Nanobody mutations against a DUF6794 domain-containing protein

Target, a DUF6794 domain-containing protein: MSDEKNTKLPETVDEAVSQILDGMSADDKKSLKNTQKKDLIKFHFGWGMGIRNGFGLWNPDSPLLKSMGEVHPDDASGVIIEAVWKKLQEK

Starting nanobody and first baseline, numbered sequentially: QVQLQESGGGLVQPGGSLRLSCAASGFTLSDYYMRWYRQAPGEEREFVAFINQKSNLINYADSVKGRFTISRDNGKNTLYLQMNSLKPEDTAVYFCVANRYLSDPSWGQGTQVTVSS

A model of the two together, with the target as the first chain:
């Protein structure tokens, strides 16, 4: 039984958002919070690629991908980035 | 500036093991999620492994799952890749990659791994 601590991939957008926020510095949170929604696209190829790799979004059977309505993996990272951004606006 | 230097590559027989290291300088590794990529001659770069800032989210490409282990030592500003049960298909230049959220990745220079009898 291979049960590595904290290696389970998130299965919902909320879990993914929590993992990302837990890893963000205060400066990065402030910078993202101050970014306009229309400008979030700028993160698609850099940060977005890291999200796809980290959460396994290239897998079409991913529970996380399915929780978004089975959007294309390239678009799925954008859904997560926007969700993180929205969470930071609530404060 | 983020600077990354890989080491530990070399020639190894099939079934063998290697441990790659990626030494980081000019930044605090704990703020960065890290990846390994590899590139065989004439091929596009291929994702190998991912580890987040706190080492509590780890993911692998299917082709290496169960054989490779990514880890990090933030106190030494170093990323590792333990490669076991190596196959000729694993022959490639291996790159470590560092990212903060909101930024473009920083790439190392690469280290050659050759799996051949």
């Amino acid at each position: 039984m291979s049960d590595e601590k904290n290696t389970k991939l998130p299965e919902t957008v909320d879990e993914a958002v929590s993992q990302i926020l837990d890893g963000m510095s205060a400066d990065d949170k402030k910078s993202l919070k101050n970014t306009q929604k229309k400008d979030l696209i700028k993160f698609h190829f850099g940060w977005g690629m890291g999200i796809r790799n980290g959460f396994g979004l290239w897998n079409p059977d991913s529970p996380l991908l399915k929780s978004m309505g089975e959007v294309h993996p390239d678009d799925a990272s954008g859904v997560i980035i926007e969700a993180v951004w929205k969470k930071l606006q609530e404060k | 500036q983020v600077q990354l230097q890989e080491s530990g590559g070399g020639l190894v027989q099939p079934g063998g093991s290697l441990r790659l290291s990626c030494a980081a300088s000019g930044f605090t590794l704990s703020d960065y999620y890290m990846r390994w990529y590899r590139q065989a001659p004439g091929e596009e770069r291929e994702f190998v492994a991912f580890i987040n800032q706190k080492s509590n989210l780890i993911n692998y490409a299917d082709s290496v799952k169960g054989r490779f282990t990514i880890s990090r030592d933030n106190g030494k500003n170093t990323l590792y890749l333990q490669m076991n049960s190596l196959k000729p298909e694993d022959t490639a230049v291996y790159f470590c990659v560092a990212n903060r959220y909101l930024s473009d990745p920083s790439w190392g220079q690469g280290t050659q791994v050759t799996v051949s009898s």

Nothing here is measured; every structure and every effect on binding is a prediction.

1. True or false: Y33S/F50I is predicted to cost the binder some binding. True, a great deal is lost. Binder Y33 rests on target W47 and G50, and binder F50 on target N53 and G54. The candidate cannot be placed reliably, perhaps because smaller side chains fail to cover the backbone that these glycines leave exposed.

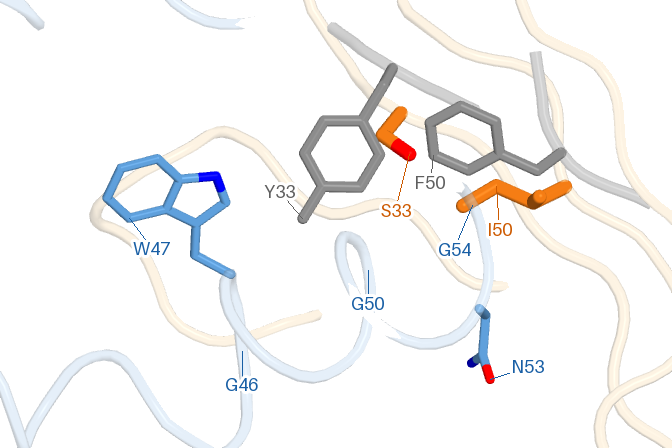
Y33S/F50I near target W47, G50, N53 and G54, with old side chains gray, new ones orange and target residues blue. The close-ups each come from a single predicted structure, whose polar contacts are dashed; a bond that most other predictions lack is treated as absent in the text.

2. Where does Q53L/L57T belong: predicted stronger, weaker or unchanged? Much weaker. Binder Q53 hydrogen-bonds to the backbone of target G23, while binder L57 lies against target L9 and F55. No dependable pose emerges, but leucine's side chain cannot make that bond, and threonine offers less hydrophobic surface.

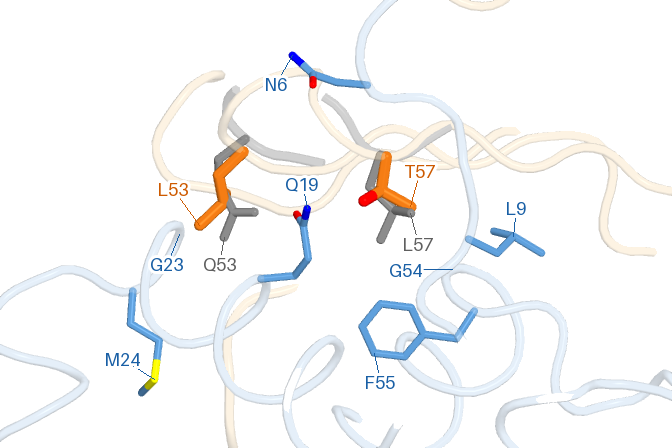
Q53L/L57T laid onto the baseline pose, near target L9, G23 and F55.

3. Is L102Y/D104Y expected to outperform the baseline? No, it underperforms. Binder L102 nestles among target D28, S31, L32, F43 and W47. Tyrosine loses L32 and W47, suggesting that its rigid ring fits poorly, and packing shifts elsewhere too. Binder D104 only grazes target G46, and Y104 finds no lasting partner.

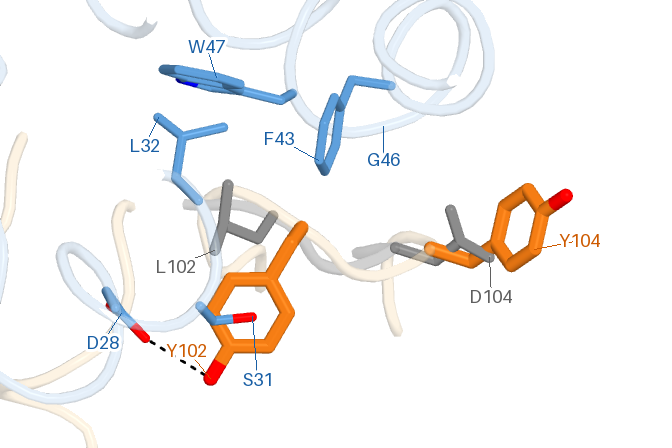
L102Y/D104Y with target L32, F43, G46 and W47.

4. Is F50S/S103Q a predicted upgrade? No, it is a steep downgrade, with no trustworthy pose. Binder S103 merely brushes target G46 and W47, so losing the binder's F50 ring from target N53 and G54 is the likelier cause, though neither mutation is isolated.

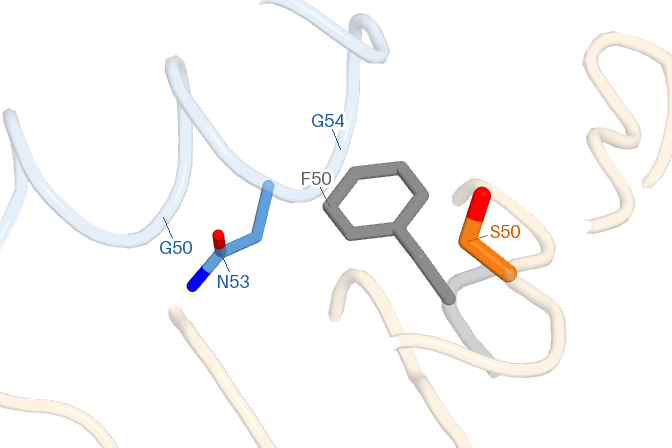
F50S beside target G50, N53 and G54.

5. Does L57Y/L102I make a better binder in the model? No, a far worse one, whose placement is uncertain. Both leucines occupy hydrophobic sites: binder L57 at target L9 and F55, binder L102 around target L32, F43 and W47. A bulky ring or a branch nearer the backbone may be the wrong shape.

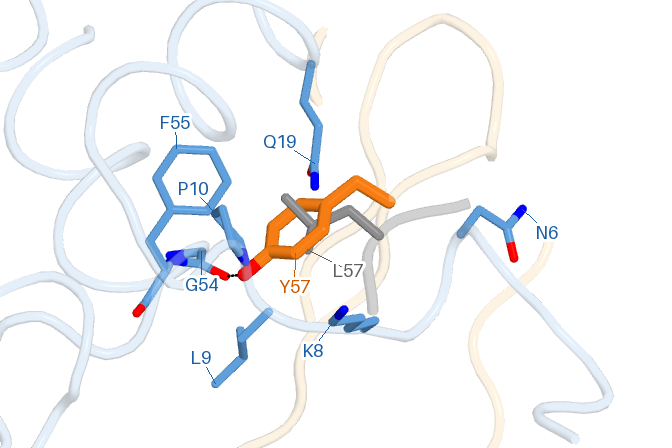
L57Y among target L9, P10, Q19 and F55.

6. Is F50Q/L57Y predicted to bind worse than the baseline? Yes, far worse. Polar glutamine replaces the ring over target N53 and G54, and tyrosine again replaces the leucine beside target L9 and F55. Either could spoil the packing; without a reliable structure, the cause stays open.

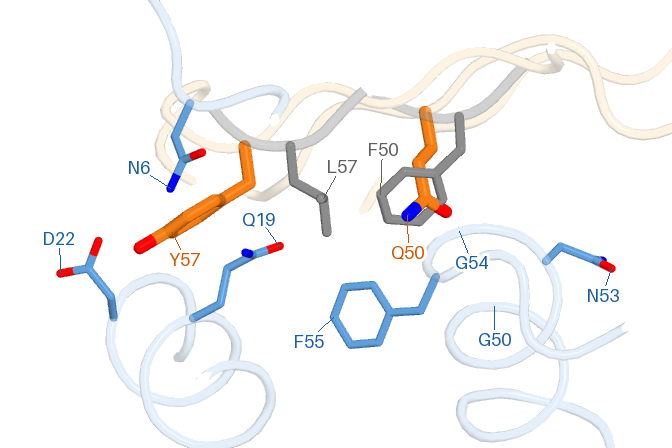
F50Q/L57Y near target N53, G54 and F55.

7. True or false: Y33W/L102M should cost predicted binding. False; it gains binding and becomes the baseline. Binder W33 keeps tyrosine's contacts with target W47 and G50 and also reaches I20, I51 and F55. Binder M102 keeps leucine's partners, while binder Y101 gains a hydrogen bond to the target's I20 backbone. Broader hydrophobic coverage and methionine's flexibility are both plausible contributors.

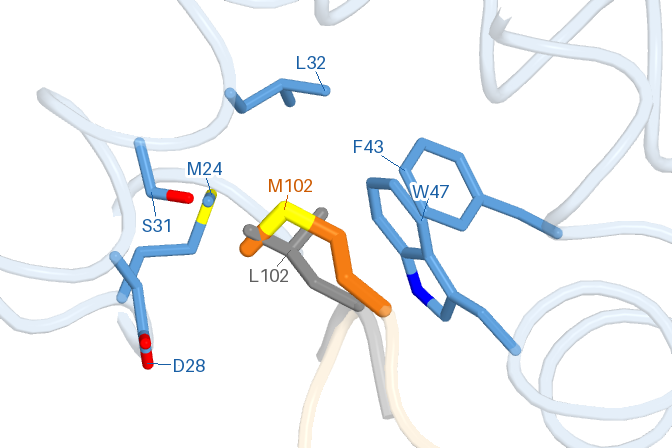
L102M amid target D28, S31, L32, F43 and W47.

8. Is Q53H/R100E computed to be stronger, weaker or no different? Much weaker, and no convincing complex results. Binder R100 forms a salt bridge with target D28, which glutamate would probably repel. Histidine may also miss the hydrogen bond from binder Q53 to target G23.

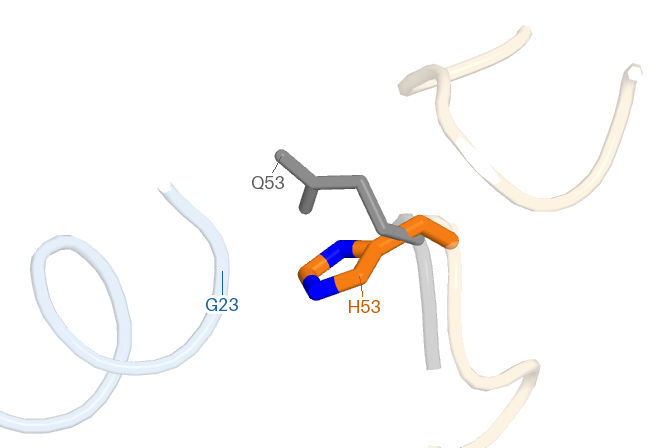
Q53H next to target G23.

9. Does L57R/N99F outperform the baseline in predicted binding? No, it falls far short. Binder L57 contacts target L9, Q19 and F55, and binder N99 skims target G46, W47 and G50. The new contacts are unresolved, but arginine may put charge on a largely oily patch, and phenylalanine may lack room.

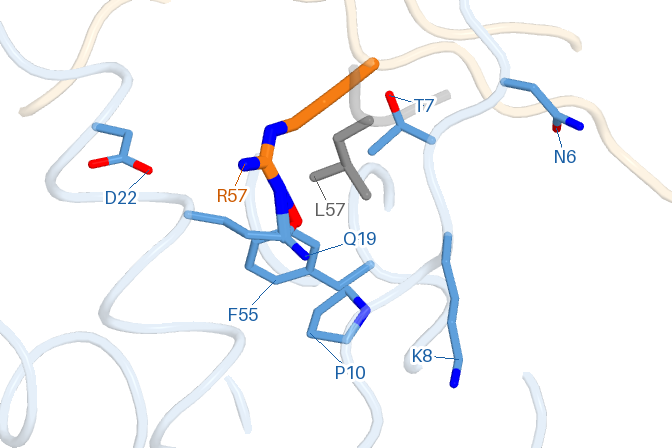
L57R near target P10, Q19 and F55.

10. Is Q53L alone a modelled upgrade? No, it is a large downgrade, leaving the pose in doubt. Binder Q53 both touches target G23 and bonds to its backbone, so this site apparently needs the polar amide. This mutation could suffice to explain candidate 2.

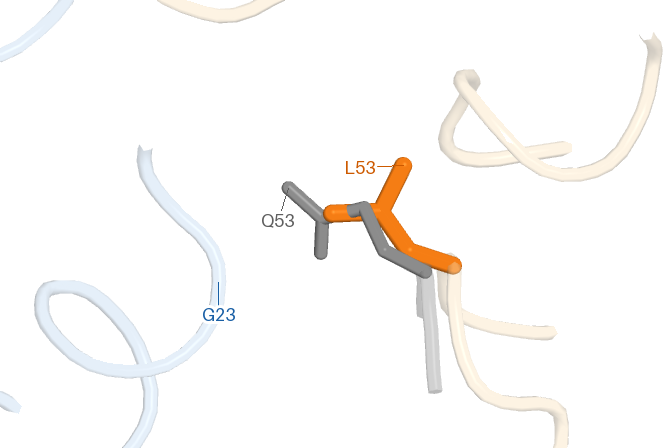
Q53L beside target G23.

11. Should N56Y/L57K be expected to make a better binder? No, a much worse one, with no settled binding mode. Binder N56 hydrogen-bonds to target Q19, which bulky tyrosine may fail to do. Lysine, like arginine earlier, brings charge where binder L57 meets target L9 and F55.

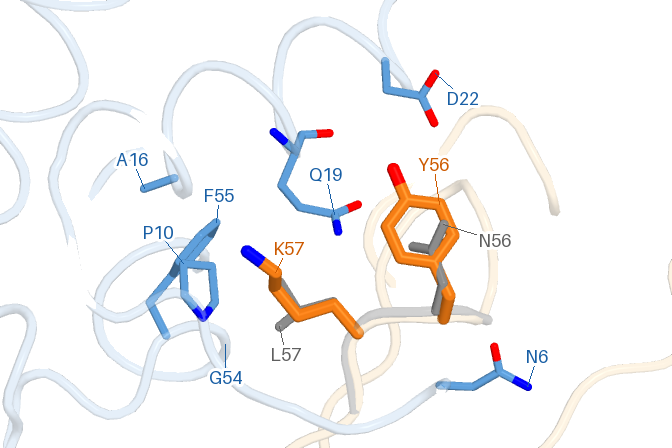
N56Y/L57K overlaid on the baseline pose, near target P10, Q19 and F55.

12. Is N99Q worse in predicted binding? No, it is better, and becomes the baseline. Binder N99 lightly touches target G46, W47 and G50, and Q99 only brushes G46 and W47, so direct contacts do not explain the gain. Binder Y101 adds hydrogen bonds to the target's G23 and M24 backbone, hinting that the CDR3 loop settles differently.

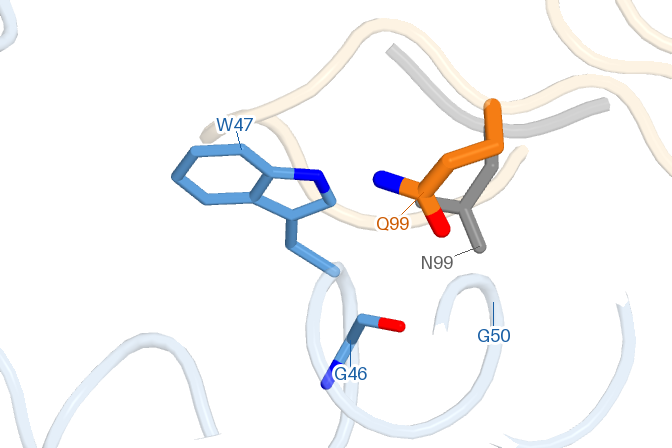
N99Q with target G46, W47 and G50.

13. True or false: R35S/Y101P loses binding in the model. False; it gains, and both mutations enter the baseline. Binder R35 grazes target M49, G50 and N53, whereas serine makes no stable contact. Proline gives up binder Y101's hydrogen bonds and some packing, retaining target M24 and W47. However, binder Q99 now bonds to the target's G46 backbone, and binder L57 reaches target P10. Proline may stiffen the loop usefully, though neither mutation is tested alone.

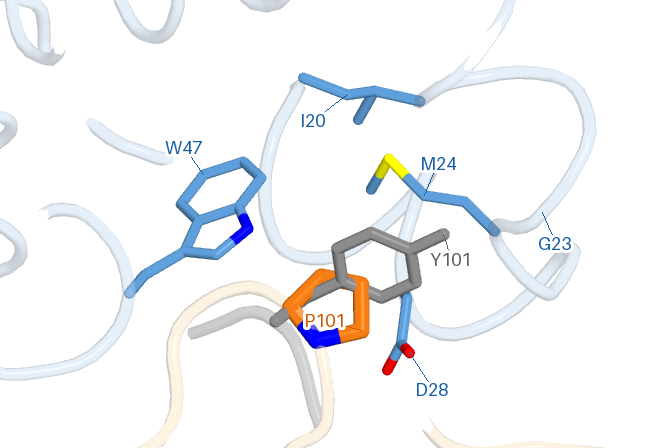
Y101P among target I20, G23, M24, D28 and W47.

14. Which prediction fits Q53S/N56K: stronger, weaker or unchanged? Weaker. Serine seems too short to keep binder Q53's hydrogen bond to target G23. Binder position 56 stays peripheral, near target T7, but binder N52 loses its bond to target Q19, which may add to the cost.

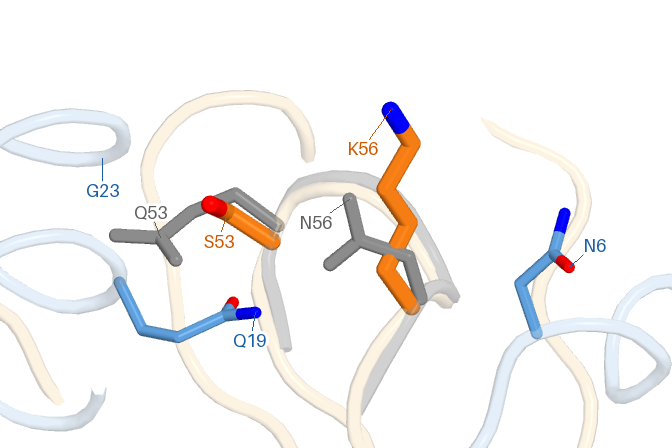
Q53S/N56K near target N6, Q19 and G23.

15. Is F50Y predicted to outperform the baseline? No, it underperforms badly. Both rings lie on target G54, yet binder W33 loses target F55 and binder N52 loses its bond to target Q19. The added hydroxyl may unsettle neighboring residues, although these changes hardly explain so large a drop.

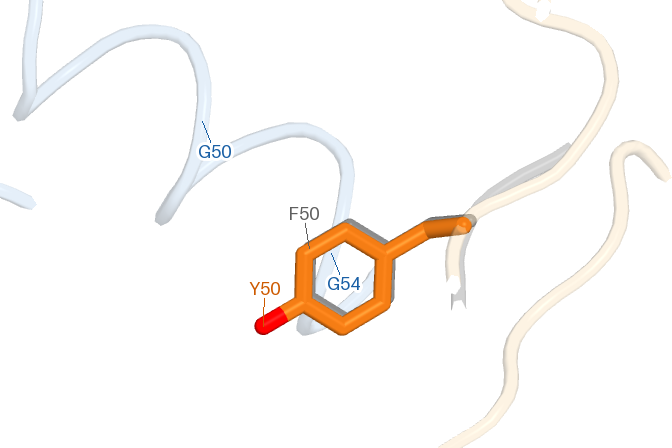
F50Y beside target G50 and G54.

16. Is N56T/Q99G an upgrade in computed binding? No, it is a downgrade. Binder position 56 remains marginal, near target N6, while glycine removes binder Q99's bond to target G46 and may loosen the loop. Binder W33 also loses target I20, I51 and F55, which extra packing by binder F50 and L57 apparently cannot offset.

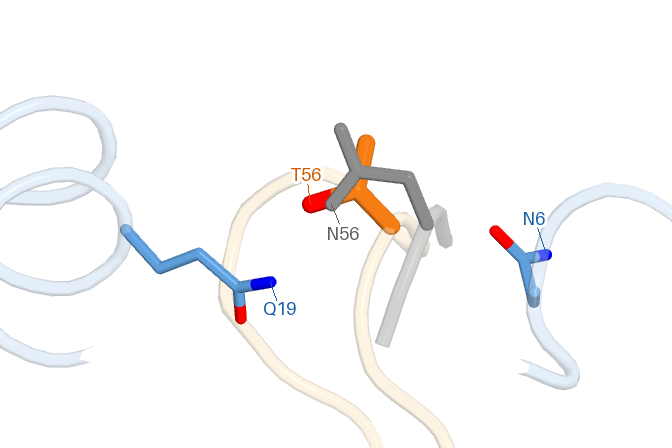
N56T with target N6 and Q19.

17. Does D104R make a better predicted binder? No, it is about the same, and the baseline stands. Binder D104 scarcely reaches target G46, and arginine has no consistent partner, so charge here seems to matter little.

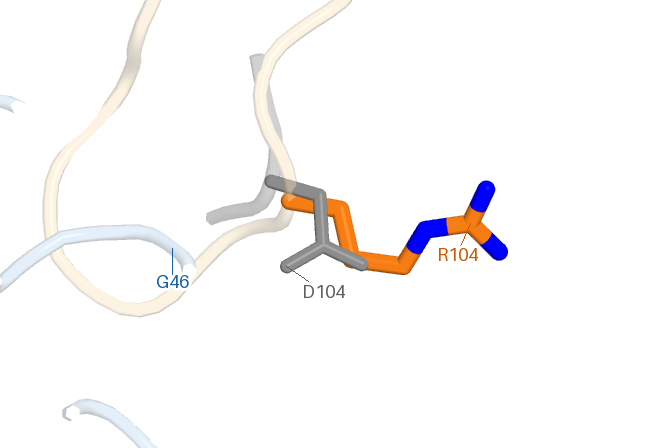
D104R near target G46.

18. Is W33E/M102L expected to bind worse than the baseline? Yes, it is worse. Glutamate keeps none of binder W33's packing against target I20, W47, G50, I51 and F55. Leucine retains binder M102's partners except target D28, so exchanging the ring for a charge is the more probable cause.

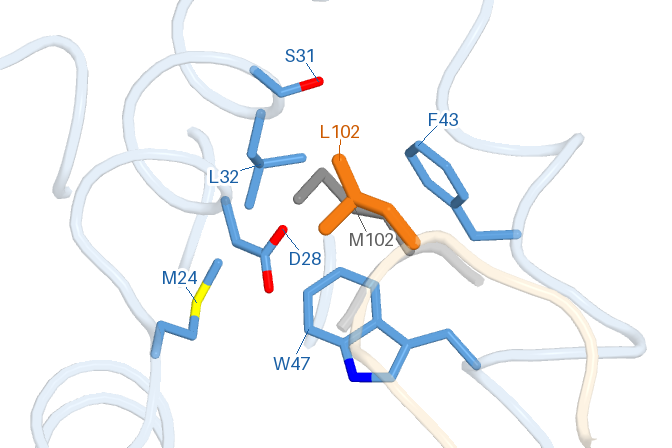
M102L amid target D28, S31, L32, F43 and W47.

19. True or false: W33Y/K54R sacrifices predicted binding. False; binding is roughly retained, and the baseline stays. Binder Y33 narrows tryptophan's packing to target W47 but also hydrogen-bonds to it. Binder R54 keeps lysine's salt bridge with target D22 and adds a bond to its backbone. These gains may balance the lost contacts.

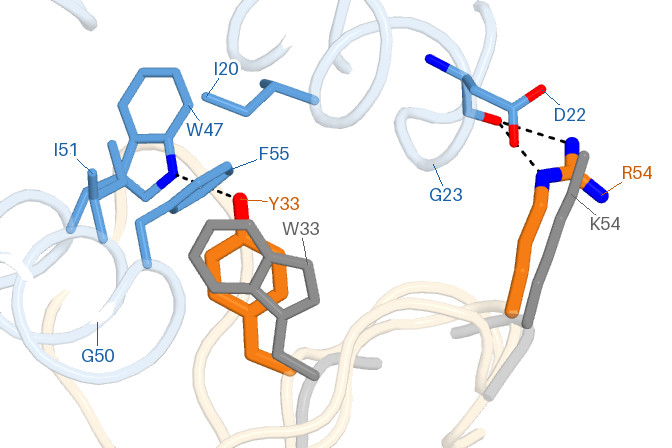
W33Y/K54R with target I20, D22, W47 and F55.

The best design carries Y33W/R35S/N99Q/Y101P/L102M and is predicted to bind far better than the start, with a confidently modelled interface: QVQLQESGGGLVQPGGSLRLSCAASGFTLSDYWMSWYRQAPGEEREFVAFINQKSNLINYADSVKGRFTISRDNGKNTLYLQMNSLKPEDTAVYFCVAQRPMSDPSWGQGTQVTVSS

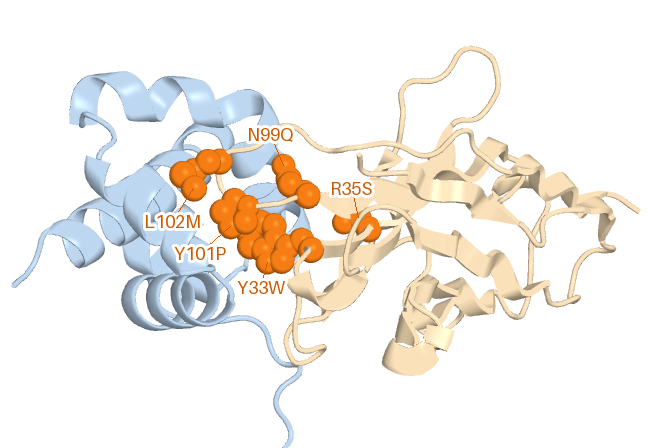
The final complex, with the target pale blue, the binder pale orange and mutated side chains as orange spheres.

The predictions favor closely fitted hydrophobic side chains on the binder. These are an aromatic at 33 against target W47, phenylalanine at 50 over target G54, leucine at 57 beside target L9 and F55, and methionine, or perhaps leucine, at 102 among target L32, F43 and W47. Proline suits binder position 101, at least alongside serine at 35.

Around that core, they favor glutamines at binder 53 and 99, reaching the backbone of target G23 and G46, and positive charges at binder 54 and 100, facing target D22 and D28. Binder Y37, F47 and N59 engage target N53, and binder N52 bonds to target Q19, though none of these is varied.

The predictions argue most directly against leucine at binder 53 and tyrosine at 50. Paired mutations also caution, less conclusively, against small or acidic residues at 33, nonaromatic ones at 50, polar or charged ones at 57, glycine or phenylalanine at 99, an acid at 100, and tyrosine or isoleucine at 102.